# Tuning a nanobody against zebrafish Protogenin A

We begin with a 120-residue nanobody that has no reliably predicted way of sitting on its target, an Ig-like domain of Protogenin A from Danio rerio.

Here is the target: STFTQQPASIIVMEGSVARFTCKITATPPPIITWEFNRVTLPLATERITVLPSGVLQIQGVEQRDAGSYRCVAANIVSRRRSTEATLT

And here is our starting nanobody: QVQLVESGGGLVQAGGSLRLSCAASGSISNIYDMGWYRQAPGKQRELVAAIAYNGATAYGDFVKGRFTISRGNAKNTVYLQMNSLSVEDTAVYYCAALALTSGGPTYTYWGQGTQVTVSS

Predicted complex (target, then binder):
């Protein structure tokens, strides 16, 4: 399994929507979750959602959301972490 | 938070069959993949069989059609039918599950293992 797309750093305005994408080819198809500053994010809160595609969406971006993000792809045989991408 | 309990191991003659079972319990929001690994003394743990959330299966190369993984209707149980056993199949067999618990990330959980011993 390898990442075919790493998340990219982004700069967004406060109050807007931020999205991070990662893609990985693996068998079985992996479950995608995300870490913020190396702490696992829940799959959904009122502002933060991991979409079925694996995209991390942050609505109503605030200054406290600034930091380092990486995706974690897991299936029964492996767990892999992407490179880190920043939100500024 | 997630417990996996294996059963069905034991002593069997070469050429014989065994059926392993594993049940997951605890505070579980979702169980995705389940599977079986094994480890013989002095060897690395290796994949025996896995069944994914979508039903796709994978087997270790050494299985060569002798073992079949299946899953219960509720998807919290997994079975391994082991046929045509040989002495090289002697190992501790571990159940594994990729599961999501409330408030946490997805992790792979492991059972305590069940011994399978094949005598010649």
């Amino acid at each position: 399994s390898t990442f075919t797309q790493q998340p990219a750093s982004i700069i967004v305005m406060e109050g807007s929507v931020a999205r991070f994408t990662c893609k990985i080819t693996a068998t079985p198809p992996p479950i995608i979750t995300w870490e913020f500053n190396r702490v696992t994010l829940p799959l959904a809160t009122e502002r933060i959602t991991v979409l079925p595609s694996g995209v991390l969406q942050i609505q109503g971006v605030e200054q406290r959301d600034a930091g380092s993000y990486r995706c974690v792809a897991a299936n029964i045989v492996s767990r892999r972490r992407s490179t880190e991408a920043t939100l500024t | 938070q997630v417990q996996l309990v294996e059963s069905g191991g034991g002593l069997v003659q070469a050429g014989g069959s065994l059926r392993l079972s594993c049940a997951a319990s605890g505070s579980i929001s979702n169980i995705y993949d389940m599977g079986w690994y094994r480890q013989a003394p002095g060897k690395q743990r290796e994949l025996v069989a896995a069944i994914a959330y979508n039903g796709a299966t994978a087997y270790g190369d050494f299985v060569k059609g002798r073992f079949t993984i299946s899953r219960g209707n509720a998807k919290n149980t997994v079975y391994l039918q082991m046929n045509s056993l040989s002495v090289e199949d002697t190992a501790v067999y571990y159940c594994a599950a990729l599961a999501l618990t409330s408030g946490g990330p997805t992790y792979t959980y492991w059972g305590q293992g069940t011994q399978v011993t094949v005598s010649s």

Every structure and effect we discuss is computed by a predictive model, not measured, and real binding may differ. Numbering runs sequentially along each chain, with no antibody scheme. Each mutant is compared with its parent, the best design so far.

## G35R

We start in CDR1 with G35R, which is expected to reduce affinity. A long, charged side chain replaces glycine, but neither version settles on the target, so contacts cannot tell us why. We keep the starting design.

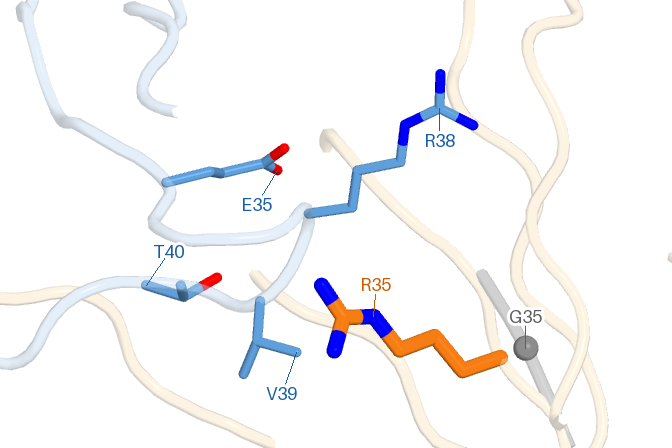
G35R, with the old binder laid onto the new pose, shows the old residue in gray, the new in orange, and target E35, R38, V39 and T40 in blue. Only one of the repeated predictions is pictured each time, with dashes for its possible hydrogen bonds; some don't hold up in repeat predictions, and the text doesn't count them.

## T106I

In CDR3, T106I is expected to enhance affinity. The nanobody now takes up a defined position: I106 rests against target strand residues I31 and A74, and its backbone hydrogen-bonds to target R79. Trading a hydroxyl for more hydrocarbon plausibly suits this nonpolar patch. This mutant becomes the parent.

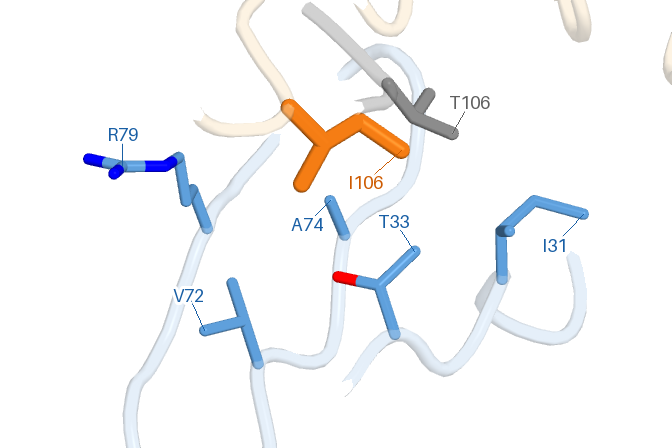
T106I is shown with target I31, T33, V72, A74 and R79.

## I28T

I28T, in CDR1, leaves predicted affinity about the same. Neither side chain keeps hold of the target. Elsewhere, binder Y37 gains a hydrogen bond to the backbone of target I76, while binder Y107 loses contact with target R79, and these may offset each other. We retain I28.

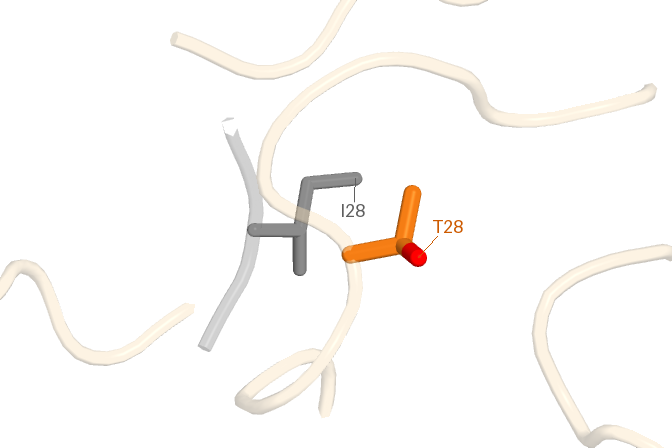
I28T appears with the old binder overlaid on the new pose and no target residue nearby.

## A97M/T108W

Together, the CDR3 mutations A97M/T108W are expected to reduce affinity. In the parent, A97 grazes target I76 and T108 hydrogen-bonds to that residue's backbone. The mutant has no dependable placement. Crowding or the missing hydroxyl could be responsible, but we cannot separate the two mutations, and we keep neither.

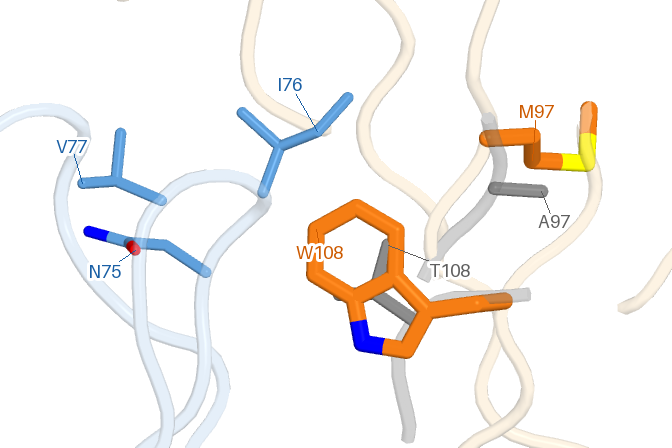
A97M/T108W is drawn beside target N75, I76 and V77.

## L98Q

We also expect reduced affinity from L98Q in CDR3. Leucine lies against target A74 and N75, whereas with glutamine the docking becomes uncertain. A polar amide is probably a poor substitute for that hydrocarbon packing, and L98 stays.

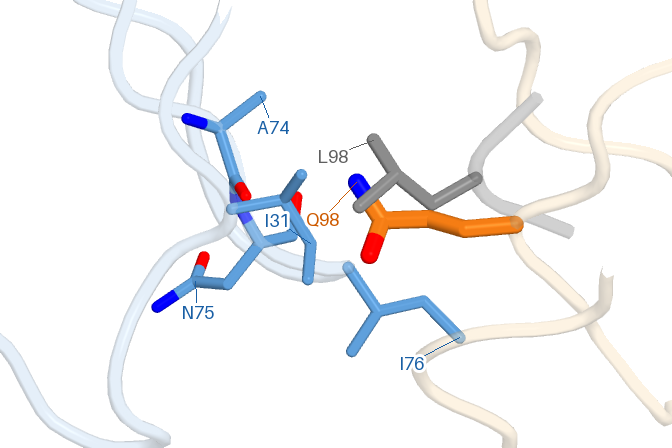
Target I31, A74, N75 and I76 accompany L98Q.

## P105I

P105I, also in CDR3, is expected to enhance affinity greatly. Proline only brushes target T40 and R79; isoleucine packs against T40, and the nanobody shifts. Binder Y37 gains a hydrogen bond to the backbone of target I76, while binder L47 and A50 meet target V77 and P28, respectively. Binder L98 lets go of target A74, and binder Y107 of target R79.

The benefit may come both from the new side chain and from freeing the backbone of proline's ring. We carry P105I forward.

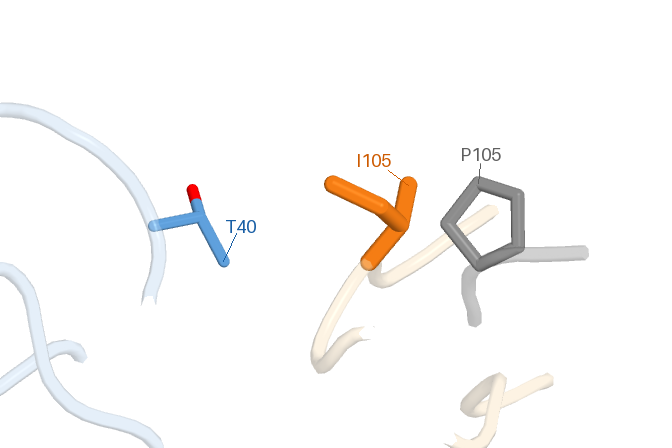
P105I is shown by target T40, with the old binder superimposed on the new pose.

## D33K

Back in CDR1, D33K is expected to reduce affinity sharply. Aspartate sits against target N75 and I76 and hydrogen-bonds to the I76 backbone. With lysine, no clear binding arrangement emerges. Lysine is longer, oppositely charged and unable to accept that bond, any of which could matter. The parent stands.

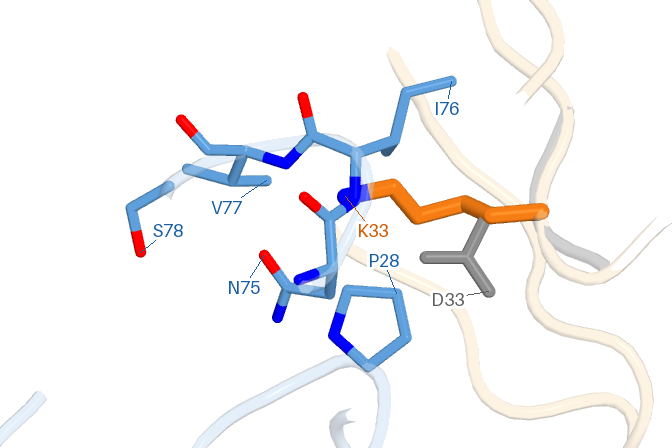
D33K is laid onto the earlier design's pose, near target P28, N75, I76, V77 and S78.

## A58V

Enhanced affinity is the prediction for A58V in CDR2. Alanine contacts target T27 and P28, and valine only P28. Binder D33 also picks up P28, while binder A50 loses it and binder L47 leaves target V77. Valine's branched side chain may fit the proline ring better, though these exchanges offer no simple explanation. V58 joins the parent.

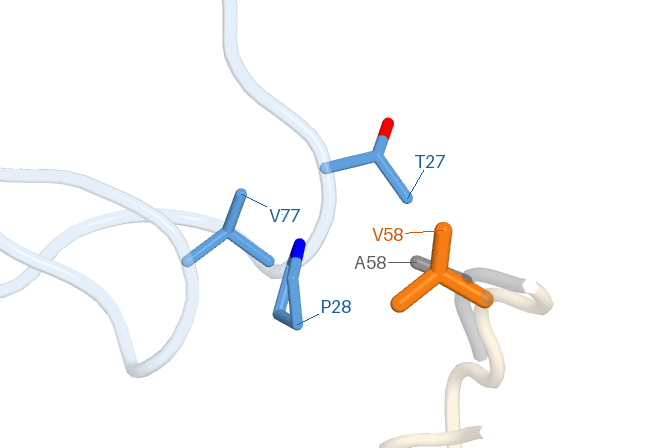
A58V appears with target T27, P28 and V77.

## M34F/G104N

M34F/G104N pairs a CDR1 mutation with one in CDR3 and is expected to reduce affinity substantially. Position 34 skims target I76 either way. G104 lies lightly along target T33 and the loop from T40 to L43, whereas asparagine presses on L43.

Binder S102 loses its backbone-to-backbone hydrogen bond with L43, and binder D33 loses target P28, although binder V58 gains target T27. We might suspect position 104, but this pair cannot assign blame. Both mutations are dropped.

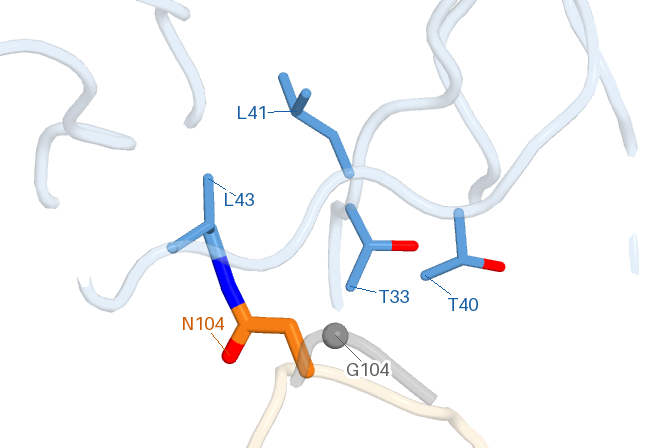
G104N is drawn with target T33, T40, L41 and L43.

## D33Y

For D33Y in CDR1, we expect a large reduction in affinity. The parent's aspartate touches target P28 and I76 and bonds to the I76 backbone; the tyrosine mutant finds no convincing placement. Its ring probably holds the hydroxyl too far out to stand in for aspartate. We keep D33.

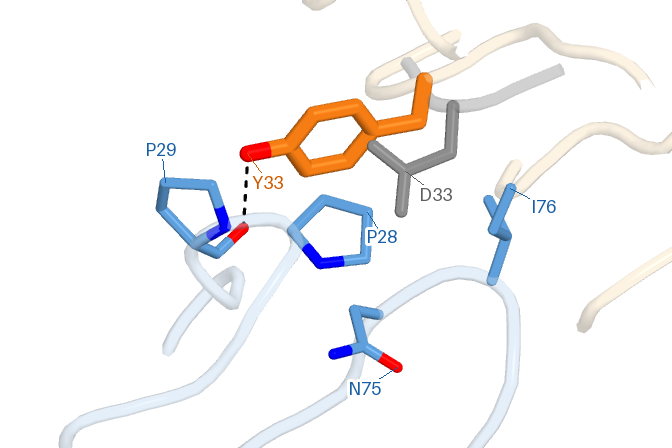
Target P28, P29, N75 and I76 are shown around D33Y.

## D33I

At the same position, D33I is expected to reduce affinity steeply. Isoleucine packs against target I31, N75 and I76, but its side chain cannot hydrogen-bond. The nanobody moves, bringing its Y32 onto target T33 and L43. Binder Y37 trades its hydrogen bond to I76 for packing, binder L98 loses I76, and binder A52 loses target P28.

New packing apparently cannot replace those hydrogen bonds. With lysine and tyrosine, this suggests a need for a short hydrogen-bond acceptor, and aspartate stays.

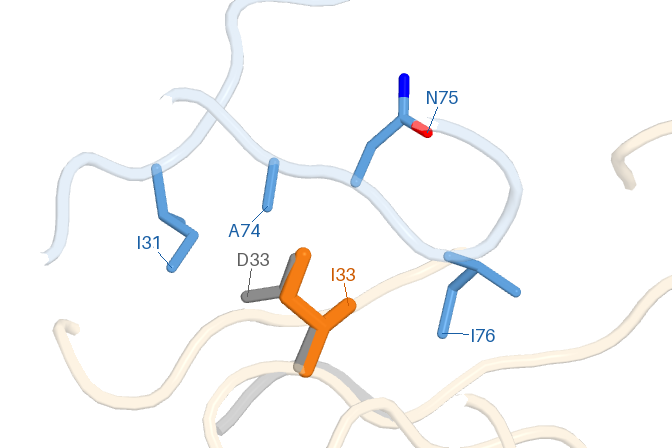
D33I is shown with target I31, A74, N75 and I76, the old binder laid onto the new pose.

## S102R

S102R in CDR3 makes essentially no difference to expected affinity. Both residues form the same backbone-to-backbone hydrogen bond with target L43, which presumably explains why such different side chains are tolerated. The parent keeps serine.

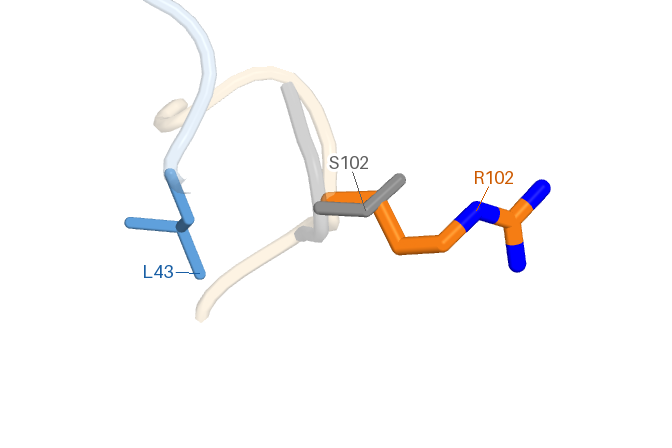
S102R appears next to target L43.

## G104H

Nearby in CDR3, G104H is expected to reduce affinity greatly. Where glycine made only glancing contact, histidine leans on target P42 and forms its own backbone bond with target L43. However, binder S102 loses its bond to L43, and binder L100 comes off target I31. The added bulk seems to disturb its neighbors, and we leave it behind.

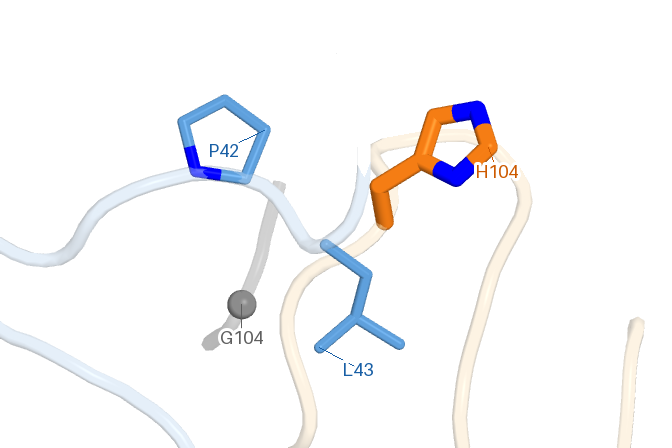
G104H is drawn by target P42 and L43, with the old binder overlaid on the new pose.

## Y53R/T101Y

Y53R/T101Y, in CDR2 and CDR3 respectively, is expected to enhance affinity. Position 53 has no consistent target contact before or after, and position 101 only brushes target L43 in both. The contacts do not explain the gain, and neither mutation can take individual credit. Both enter the parent.

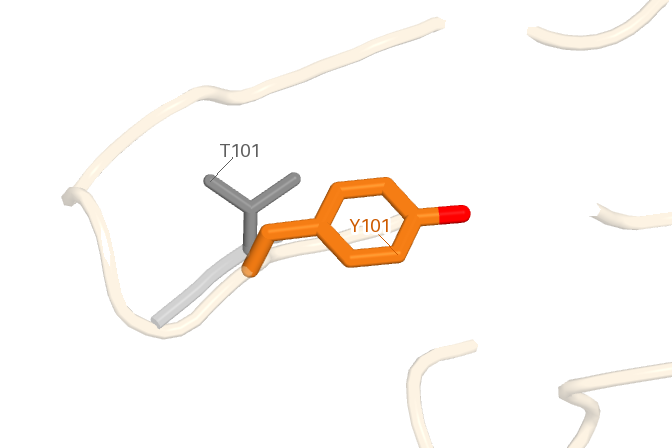
T101Y is shown with no target residue close enough to draw.

## G104D

A large drop in affinity is predicted for G104D in CDR3. Aspartate replaces glycine's light touch with packing on target P42 and a hydrogen bond to the target L43 backbone. Yet binder S102 again loses its bond to L43, binder L100 loses L43, and binder I105 loses target T40. The local gains appear to cost more across the loop, so glycine remains.

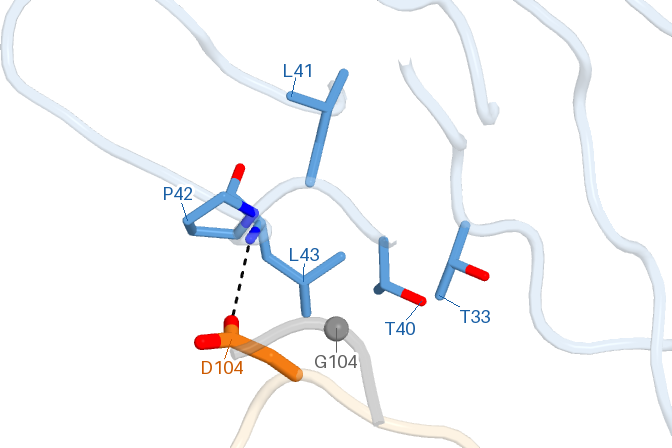
G104D appears alongside target T33, T40, L41, P42 and L43.

## N54L

With N54L in CDR2, expected affinity is roughly unchanged. Asparagine just reaches target P29, and leucine makes no lasting contact, suggesting a peripheral position. We stay with N54.

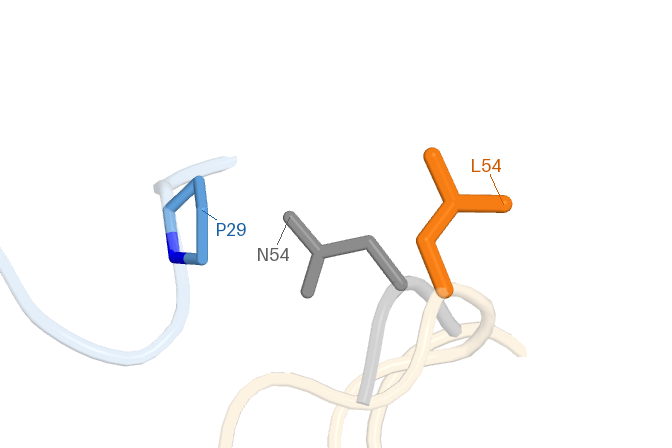
N54L is shown near target P29.

## G104S

G104S in CDR3 is expected to reduce affinity. Serine skims much the same surface as glycine, apart from target P42. Even so, binder S102 and L100 lose their hold on target L43, and binder I105 on target T40. The penalty is milder than with histidine or aspartate, but the loop seems to need glycine's tiny size or backbone freedom. The parent is unchanged.

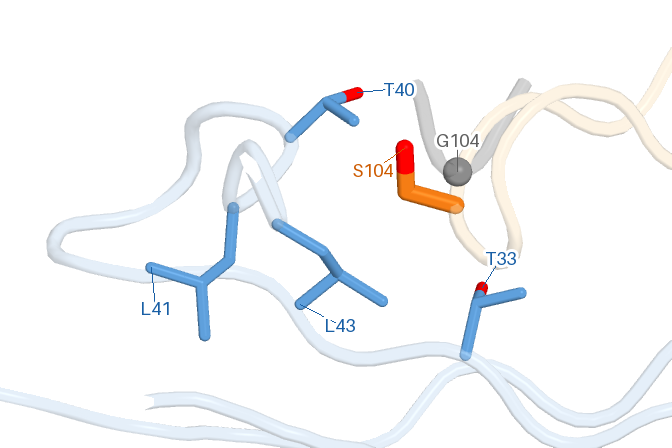
G104S is drawn with target T33, T40, L41 and L43.

## What this target wants from a binder

Our best design carries Y53R/A58V/T101Y/P105I/T106I. Its interface is confidently predicted, and its expected affinity is greatly enhanced over the start.

Here is its sequence: QVQLVESGGGLVQAGGSLRLSCAASGSISNIYDMGWYRQAPGKQRELVAAIARNGATVYGDFVKGRFTISRGNAKNTVYLQMNSLSVEDTAVYYCAALALYSGGIIYTYWGQGTQVTVSS

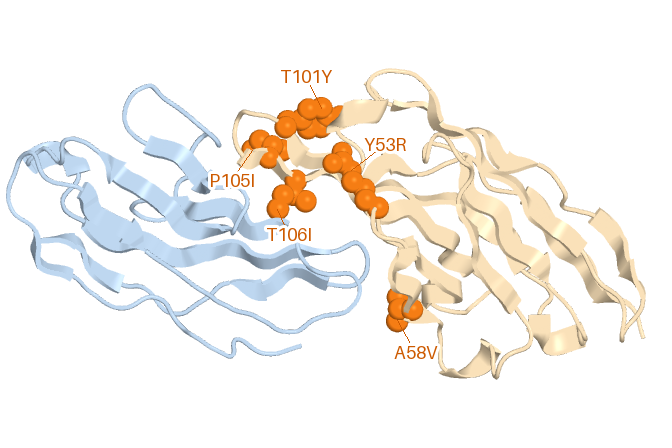
The whole final complex shows the target in pale blue, the binder in pale orange, and the Y53R/A58V/T101Y/P105I/T106I side chains as orange spheres.

The predictions favor aliphatic side chains along CDR3. Binder I105 meets target T40, and I106 covers target T33, A74 and R79, with its backbone bonded to R79. Binder L98 lies on target I31, N75 and I76, and L100 bridges target I31 and L43. Around these, binder A96 meets target I76, binder Y32 meets target I31, and the binder's small, nonpolar A52 and V58 rest on target P28.

They also favor hydrogen bonds to the backbone of the target's loops: from the side chains of binder D33 and framework Y37 to I76, and from the backbone of binder position 102, whether serine or arginine, to L43.

On this modelled evidence, we should avoid glutamine at binder position 98, replacements for the short aspartate at 33, and even a small side chain at 104. A new contact at one residue is expected to be a poor bargain when it costs the hydrogen bonds that hold those two target loops.